The target is a bacterial CBS domain-containing protein, and the sequence used here may be just one domain of it. The site is a patch of strands and loops where charged side chains lie beside hydrophobic ones, and the binder is an antibody Fv.

Target sequence: MKTVRDVLNATGNEIISIAPHATVFEALRLLARKNVGAVLVMEGDRLVGIMSERDYARKVIMRGKSSKDTPVREIMTSQVLVVTPGSSLEDCMALMADKNIRHLPVVKEGEVSGVISIRDVVKALVAEKRRG

Starting design: VH: QVQLVQSGAEVKKPGASVKVSCKGSGYTFTEHFMHWVRQAPGQRLEWIGEIFPDSGNTKYNQKFKGRVTLTVDISASTAYMELSSLRSEDTAVYYCARGVGAIPSGYFDIWGQGTLVTVSS VL: DVVMTQSPLSLPVTPGEPASISCRSSQSLLYDNNANLLNWYLQKPGQSPQLLIYGASNRASGVPDRFSGSGSGTDFTLKISRVEAEDVGVYYCMQSLQFPLTFGQGTKVEIK

Modelled complex:
Amino acid sequence: MKTVRDVLNATGNEIISIAPHATVFEALRLLARKNVGAVLVMEGDRLVGIMSERDYARKVIMRGKSSKDTPVREIMTSQVLVVTPGSSLEDCMALMADKNIRHLPVVKEGEVSGVISIRDVVKALVAEKRRG
Amino acid sequence: QVQLVQSGAEVKKPGASVKVSCKGSGYTFTEHFMHWVRQAPGQRLEWIGEIFPDSGNTKYNQKFKGRVTLTVDISASTAYMELSSLRSEDTAVYYCARGVGAIPSGYFDIWGQGTLVTVSS
Amino acid sequence: DVVMTQSPLSLPVTPGEPASISCRSSQSLLYDNNANLLNWYLQKPGQSPQLLIYGASNRASGVPDRFSGSGSGTDFTLKISRVEAEDVGVYYCMQSLQFPLTFGQGTKVEIK
């Protein structure tokens, strides 16, 4: 069975993060530059939230706010669900479906080690099926 | 080597204030929360509060709200704890401690040597 | 506030023998099905506290493998498989799930 570790090894180990006081505009530029759908919100090594393109659409655009004037902390998801590198991909899919979320931070021994997306999980499961 | 070095012992009268310093070295000071913890004689450890140096963001134990102020001097890699309106029950050893860990409040991997504050008339 | 209760409060030991310290919290310390936010510190005589265990069971860097942590939810245990003379001091558990962070009363381990 493939695990979160297997997905992270295939996608790289870079932690893509931003400070909670940074603007949503800065977060959107970071998402675009790194070609990812979500960014971790961190204060040093402490994970304080996650912000996605979906958060921007719902909490900035629909509320008539400016991304240049809105801090990330105002729209981020602050009660962050996490998984470990040893978590199964099936458990990750079940959690994402049950909680209606598309990204999960990965925490290993008290440290952030990455983020997985439902797209990454589906790609890994499809690749496994083709081999087998 | 990561170190936290605190200022020396203080003797104060009731009603005065004390300011304890904690200088960090061997790591990037702005990347870690700094916590303050005290230990009165024969008592358990008691958390006072935390500060994130880069933003100045603080969180305090409600027990001390209104009497404690946490600050930093980033250029000196030094955190400060000031406790005002001192009482005899504030007699304790005061520690700074470096916070680490991603979820939610972390834990303390390095502690300062402690600063004894004695409050007596 | 989360109340942390340790037992025993005093633990005389013979070198080479095992030791066990209990820590109970007034509410579950399990964060998000992932980790138990319970940490253990040792304060040796005349010293500041030092980290032994984080996340209930993870040994801090440089901590000997004779130290192990276990437990989940509200009940946690620190074990020393073979006590050495350098292990004397006061052991504290601390919860890091919610603010304010709170400590147990301490368990004084000493050679009898």

Numbering runs sequentially along each chain and follows no antibody scheme. The structures described here are models, and every effect on binding is calculated rather than measured at the bench.

In the starting design, the heavy chain meets the target from Glu43 to Leu47, with CDR-H3 also reaching target Gly110 and Glu111. CDR-L1 lies along target Val80, Leu81 and Val82, and light-chain Tyr54, a framework residue, rests against target Glu109. Each trial is compared with the working design, meaning the best variant up to that point.

Trial 1 makes the heavy-chain swap p.Gly101Arg in CDR-H3, and predicted binding is greatly reduced. The glycine hydrogen-bonds through its backbone to target Asp45. The arginine variant cannot be placed on the target reliably, so its contacts are unknown. One possibility is that a loop lying this close to the target has trouble accommodating a long side chain. Glycine stays.

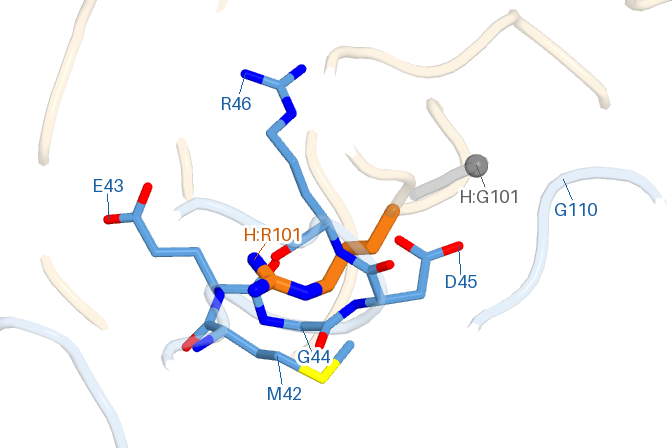
Heavy-chain p.Gly101Arg, laid onto the earlier design's pose near target Asp45, Arg46 and Gly110, with the old side chain in gray, the new one in orange and target residues in blue. The close-ups each come from a single predicted structure, whose polar contacts are dashed; some don't hold up in repeat predictions, and the text doesn't count them.

In trial 2, light-chain p.Ala35Ile in CDR-L1 is favored by the calculation. Alanine has no consistent contact with the target, whereas isoleucine packs against target Thr84 and Val107. Nearby, light-chain Tyr31 takes over from light-chain Asn34 in packing against target Val82. The larger, branched side chain probably reaches a mostly nonpolar surface that a methyl group leaves uncovered. The swap enters the working design.

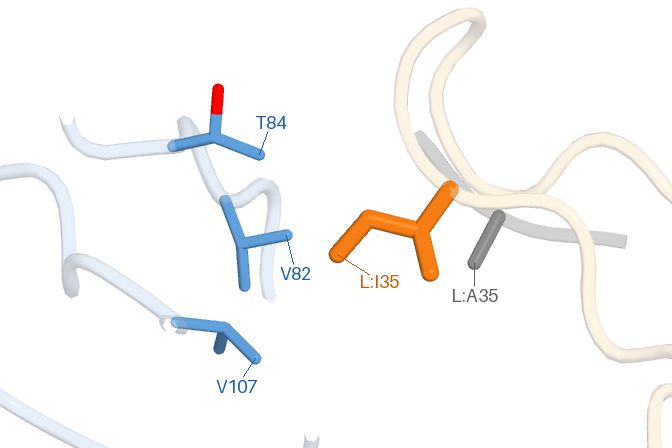
Light-chain p.Ala35Ile with target Val82, Thr84 and Val107.

Trial 3 introduces heavy-chain p.Val100Lys in CDR-H3, and predicted binding is greatly improved. Valine only grazes target Asp45, while lysine forms a salt bridge with target Glu111. A long, flexible side chain ending in a positive charge suits this acidic part of the site, and the new ion pair is the likely source of the gain. The lysine is carried forward along with light-chain Ile35.

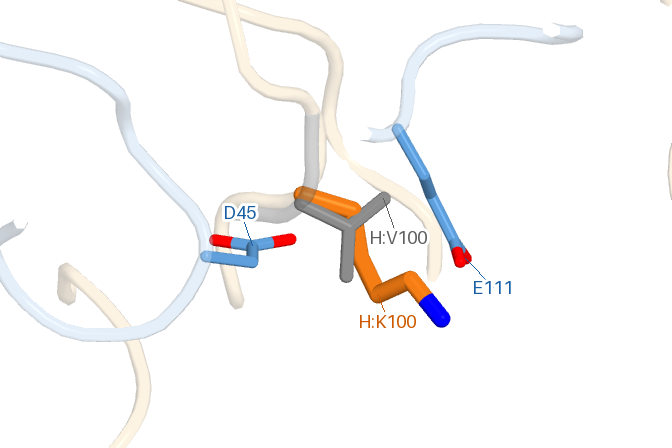
Heavy-chain p.Val100Lys with target Asp45 and Glu111.

For light-chain p.Tyr31Val in CDR-L1, trial 4, the predicted effect is negative. Tyrosine hydrogen-bonds to the backbone of target Val80 and lies against target Val82. The replacement valine holds no lasting contact, and a hydrogen bond from light-chain Asn34 to the backbone of target Val82 also disappears. Hydrophobic character alone seems insufficient here, since valine has neither the reach of the ring nor its hydroxyl. The working design keeps tyrosine.

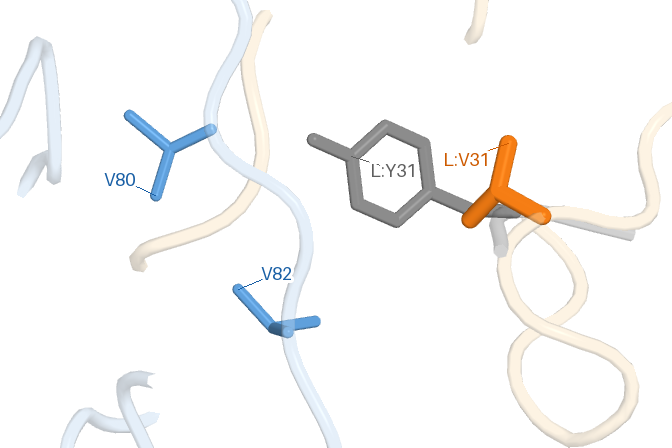
Light-chain p.Tyr31Val beside target Val80 and Val82.

Trial 5, heavy-chain p.Lys100His, is disfavored by the calculation. The salt bridge to target Glu111 gives way to hydrogen bonds with target Asp45 and Glu111, plus packing against the latter. Heavy-chain Ile103 also loses its contact with target Val82. Histidine is mostly uncharged at neutral pH, which suggests that neutral polar contacts do not fully replace a positive charge at this position. Lysine is retained.

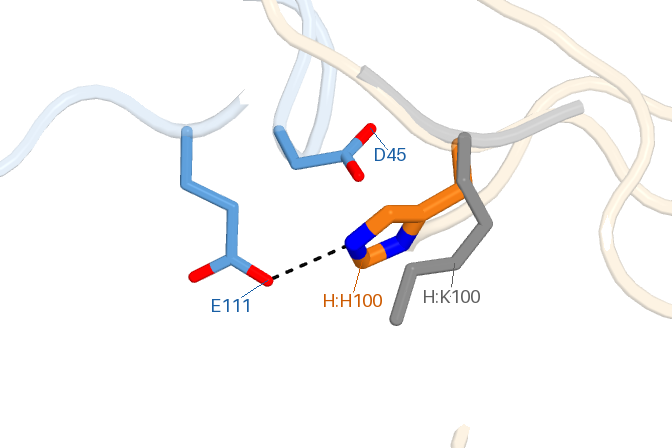
Heavy-chain p.Lys100His with target Asp45 and Glu111.

With heavy-chain p.Phe33Tyr in CDR-H1, trial 6, predicted binding is reduced. Both rings pack against target Glu43 and Arg46, and tyrosine adds a hydrogen bond to that glutamate, so the contacts do not explain the loss. Stripping water from the hydroxyl may cost more than the new bond returns, but that is conjecture. Phenylalanine stays.

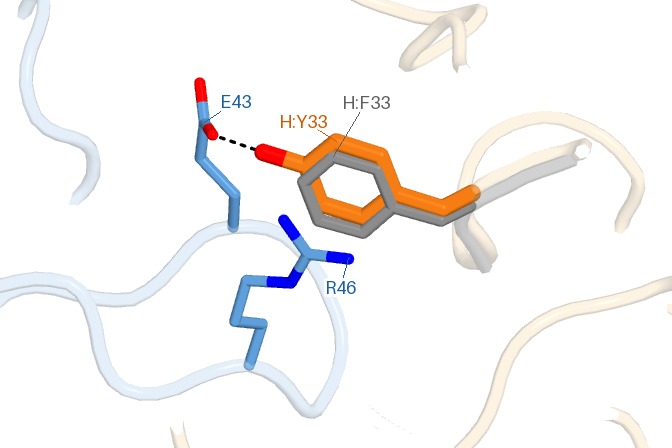
Heavy-chain p.Phe33Tyr beside target Glu43 and Arg46.

Trial 7 tests heavy-chain p.Glu31Ser, also in CDR-H1, and predicted binding is essentially unchanged. Either residue makes only glancing contact with target Gly44 and Asp45. The backbone hydrogen bond from heavy-chain Pro104 to target Arg46 is lost without an evident penalty. The side chain at heavy-chain position 31 appears to contribute little, and the swap is not adopted.

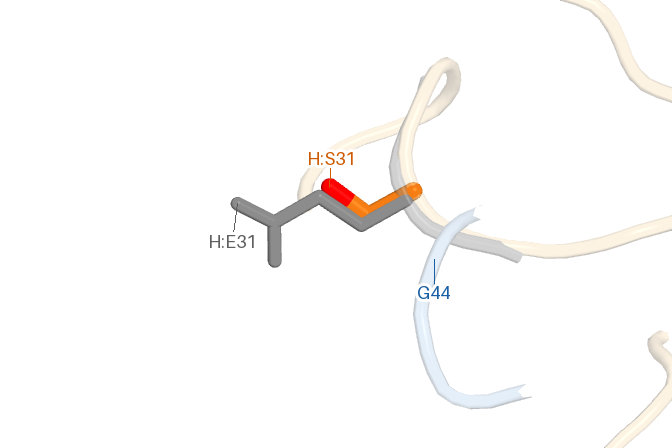
Heavy-chain p.Glu31Ser near target Gly44.

Heavy-chain p.Glu50Asp in CDR-H2, trial 8, has a strongly negative predicted effect. Glutamate forms a salt bridge with target Arg46, and so does aspartate, leaving no change in contacts to account for so large a drop. Aspartate is shorter by a methylene group and may hold the arginine at a poorer distance or angle. The working design keeps glutamate.

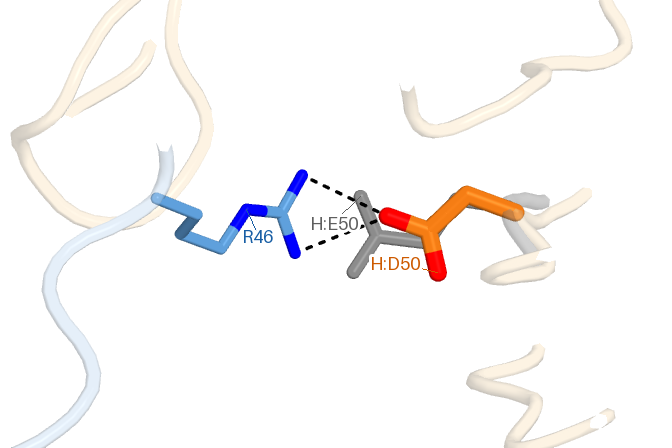
Heavy-chain p.Glu50Asp with target Arg46.

In trial 9, heavy-chain p.Ala102Tyr in CDR-H3 is strongly disfavored by the calculation. Alanine makes backbone-to-backbone hydrogen bonds with target Leu47 and Gly110 and rests against target Glu111. Tyrosine preserves those bonds but packs instead against target Leu47, Val107, Gly110 and Val112. Meanwhile, heavy-chain Ile103 and light-chain Tyr31 both lose their packing against target Val82, and Tyr31 also loses its bond to the backbone of target Val80. The ring seems to make room for itself at its neighbors' expense. Alanine is retained.

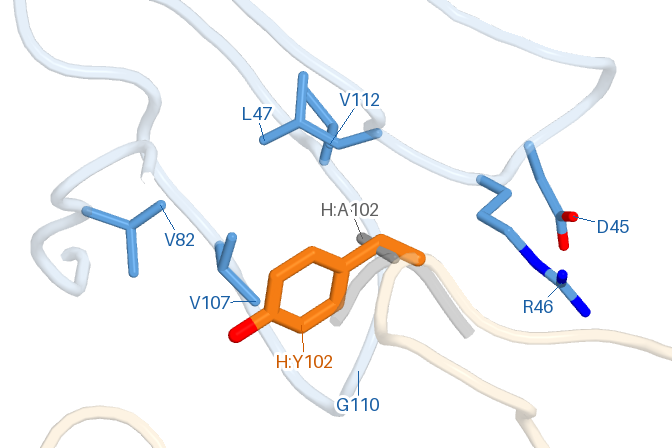
Heavy-chain p.Ala102Tyr among target Leu47, Val82, Val107, Gly110 and Val112.

Trial 10 makes heavy-chain p.Ala102Asp at the same position, and predicted binding is sharply reduced. The model yields no trustworthy arrangement of this complex, so the fate of the backbone bonds to target Leu47 and Gly110 is unknown. A carboxylate would plausibly be unwelcome between hydrophobic side chains and the acidic target Glu111. The swap is dropped.

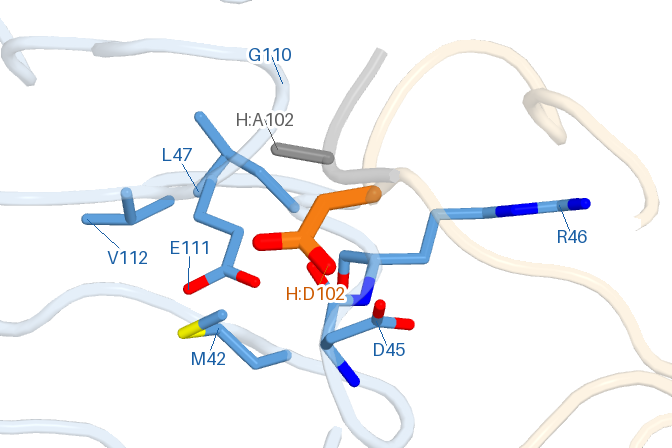
Heavy-chain p.Ala102Asp, laid onto the earlier design's pose near target Leu47, Gly110 and Glu111.

Trial 11 combines heavy-chain p.Phe33Tyr with heavy-chain p.Ala102Phe, and the predicted effect is strongly negative. The new tyrosine hydrogen-bonds to target Glu43 and still lies against target Arg46, but no longer packs against the glutamate. The new phenylalanine keeps the backbone bonds to target Leu47 and Gly110, exchanging contact with target Glu111 for packing against Val82, Val107 and Gly110. Elsewhere, heavy-chain Ile103 comes off target Val82, light-chain Ile35 comes off target Thr84, and heavy-chain Ser105 loses its backbone bond to target Arg46. The tyrosine swap is already disfavored alone, and the larger drop here fits added crowding at position 102, although the phenylalanine is not tested by itself. Neither swap is kept.

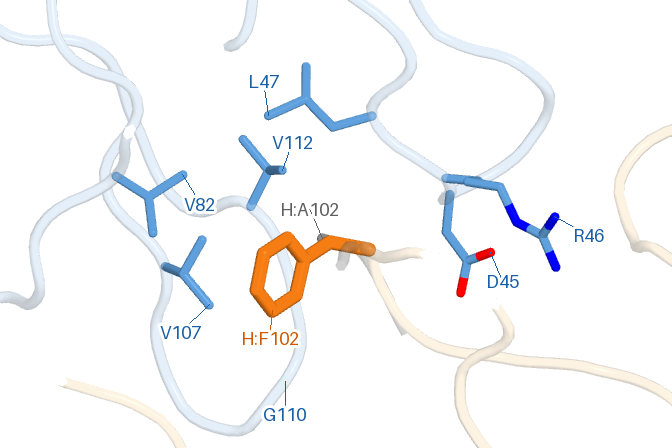
Heavy-chain p.Ala102Phe among target Leu47, Val82, Val107 and Gly110.

Heavy-chain p.His35Asp in CDR-H1, trial 12, reduces predicted binding. Histidine just brushes target Arg46, while aspartate makes no persistent contact, and the backbone bond from heavy-chain Pro104 to that arginine is lost. An acid placed in the vicinity thus yields no salt bridge. Since the same backbone bond is lost harmlessly in trial 7, a better guess is that histidine helps support the surrounding binder residues. It remains in the working design.

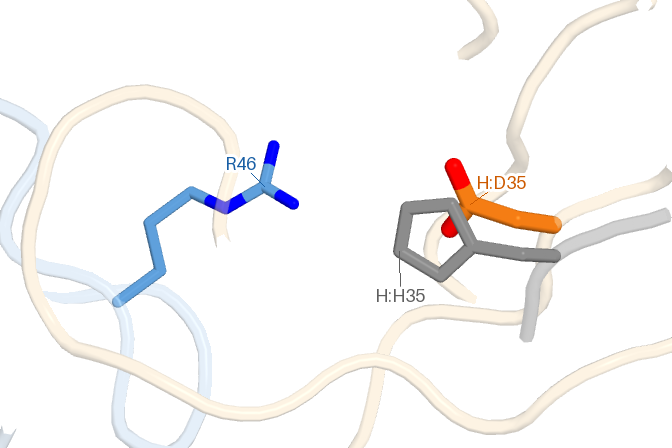
Heavy-chain p.His35Asp near target Arg46.

Trial 13 pairs heavy-chain p.Gly106Ser in CDR-H3 with light-chain p.Asp32Tyr in CDR-L1, and predicted binding is improved. Where glycine has no regular contact, serine hydrogen-bonds to target Arg46, while the backbone bonds from heavy-chain Pro104 and Ser105 to that arginine disappear. The light-chain tyrosine packs against target Leu81, as aspartate does, but gives up the hydrogen bond to the backbone of target Val82. Serine may offer the arginine a better-placed partner, and an aromatic ring may suit the leucine better than a carboxylate. Neither swap is tested alone, so the gain belongs to the pair, and both join the working design.

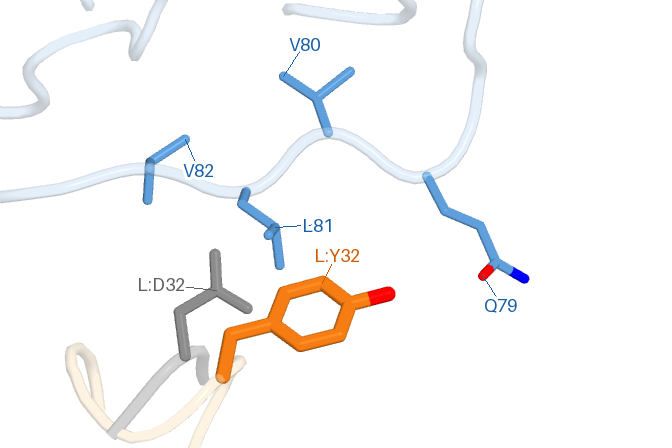
Light-chain p.Asp32Tyr with target Gln79, Val80, Leu81 and Val82.

In trial 14, heavy-chain p.Lys100His together with heavy-chain p.Ser105Asp, both in CDR-H3, is strongly disfavored by the calculation. Histidine again replaces the salt bridge to target Glu111 with packing against it and hydrogen bonds to it and to target Asp45. Serine is by now only in marginal contact with target Arg46, whereas aspartate packs against it and forms a salt bridge. Losing lysine probably contributes, given trial 5, but the contacts do not explain why this drop is larger, and the aspartate's own effect is not isolated. Both swaps are set aside.

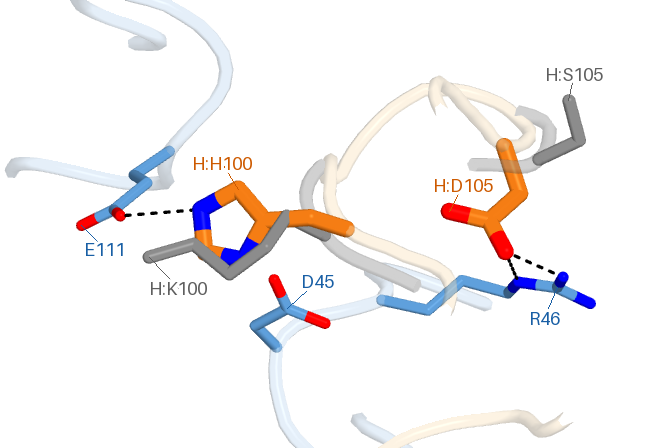
Heavy-chain p.Lys100His and p.Ser105Asp with target Asp45, Arg46 and Glu111.

Trial 15 applies heavy-chain p.Gly101Arg to the current working design, and predicted binding is greatly reduced. This time the variant can be placed: arginine packs against target Asp45, Gly110 and Glu111 and forms a salt bridge with Glu111, but glycine's backbone bond to Asp45 is gone. Heavy-chain Ile103 gains contact with target Val107, as does light-chain Tyr32 with target Val80. However, light-chain Tyr31 loses its packing against target Val82, light-chain Asn34 its bond to that residue's backbone, and light-chain Ile35 its contact with target Thr84. Together with trial 1, this suggests that a bulky residue here disturbs how the Fv sits, even when its charge finds a partner. Glycine stays.

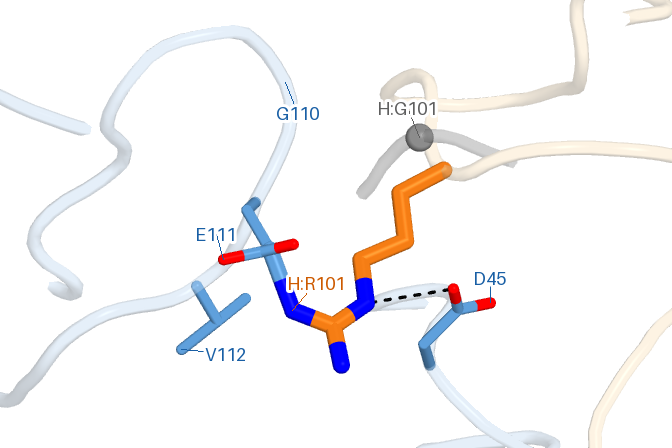
Heavy-chain p.Gly101Arg with target Asp45, Gly110, Glu111 and Val112.

The best design overall is the one from trial 13, carrying heavy-chain p.Val100Lys and p.Gly106Ser with light-chain p.Asp32Tyr and p.Ala35Ile. Its predicted binding is greatly improved over the start, and its interface is modelled with confidence.

Final design: VH: QVQLVQSGAEVKKPGASVKVSCKGSGYTFTEHFMHWVRQAPGQRLEWIGEIFPDSGNTKYNQKFKGRVTLTVDISASTAYMELSSLRSEDTAVYYCARGKGAIPSSYFDIWGQGTLVTVSS VL: DVVMTQSPLSLPVTPGEPASISCRSSQSLLYYNNINLLNWYLQKPGQSPQLLIYGASNRASGVPDRFSGSGSGTDFTLKISRVEAEDVGVYYCMQSLQFPLTFGQGTKVEIK

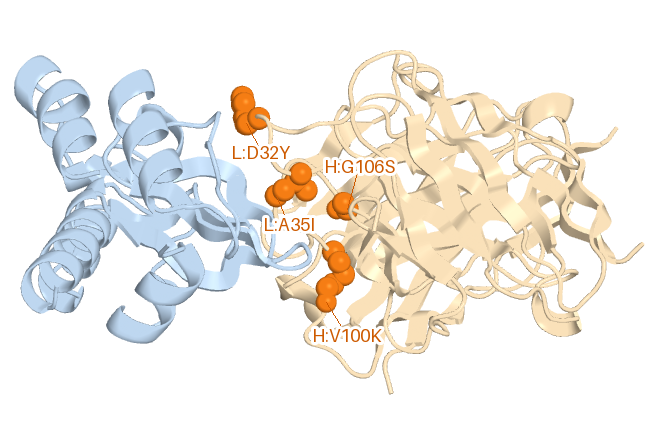
The whole final complex, with the target in pale blue, the binder in pale orange and the side chains that differ from the start as orange spheres.

The predictions favor a binder whose CDR-H3 backbone lies directly against target Asp45, Leu47 and Gly110, with small residues, glycine and alanine, at heavy-chain positions 101 and 102. On either side, heavy-chain Lys100 supplies a positive charge for target Glu111, and heavy-chain Ile103 a hydrophobic partner for target Leu47 and Val82. Around target Arg46, the preferred heavy-chain residues are a full-length acid at Glu50, a plain aromatic ring at Phe33 and histidine at position 35. Heavy-chain Phe52 and Asn57 contact target Glu43, and light-chain Tyr54 contacts target Glu109, though no alternatives are tested there.

Along the target's more hydrophobic stretch, the calculation favors light-chain side chains with enough reach: Tyr31 for target Val80 and Val82, and Ile35 for target Thr84 and Val107. Light-chain Tyr32 against target Leu81 and heavy-chain Ser106 bonded to target Arg46 are favored as a pair. In the heavy chain, the predictions argue against bulk at 101 or 102, aspartate at 35, 50 or 102, a ring hydroxyl at 33 and loss of the charge at 100. They also argue against shrinking light-chain Tyr31 to valine, and against large side chains that gain contacts of their own while dislodging those of their neighbors.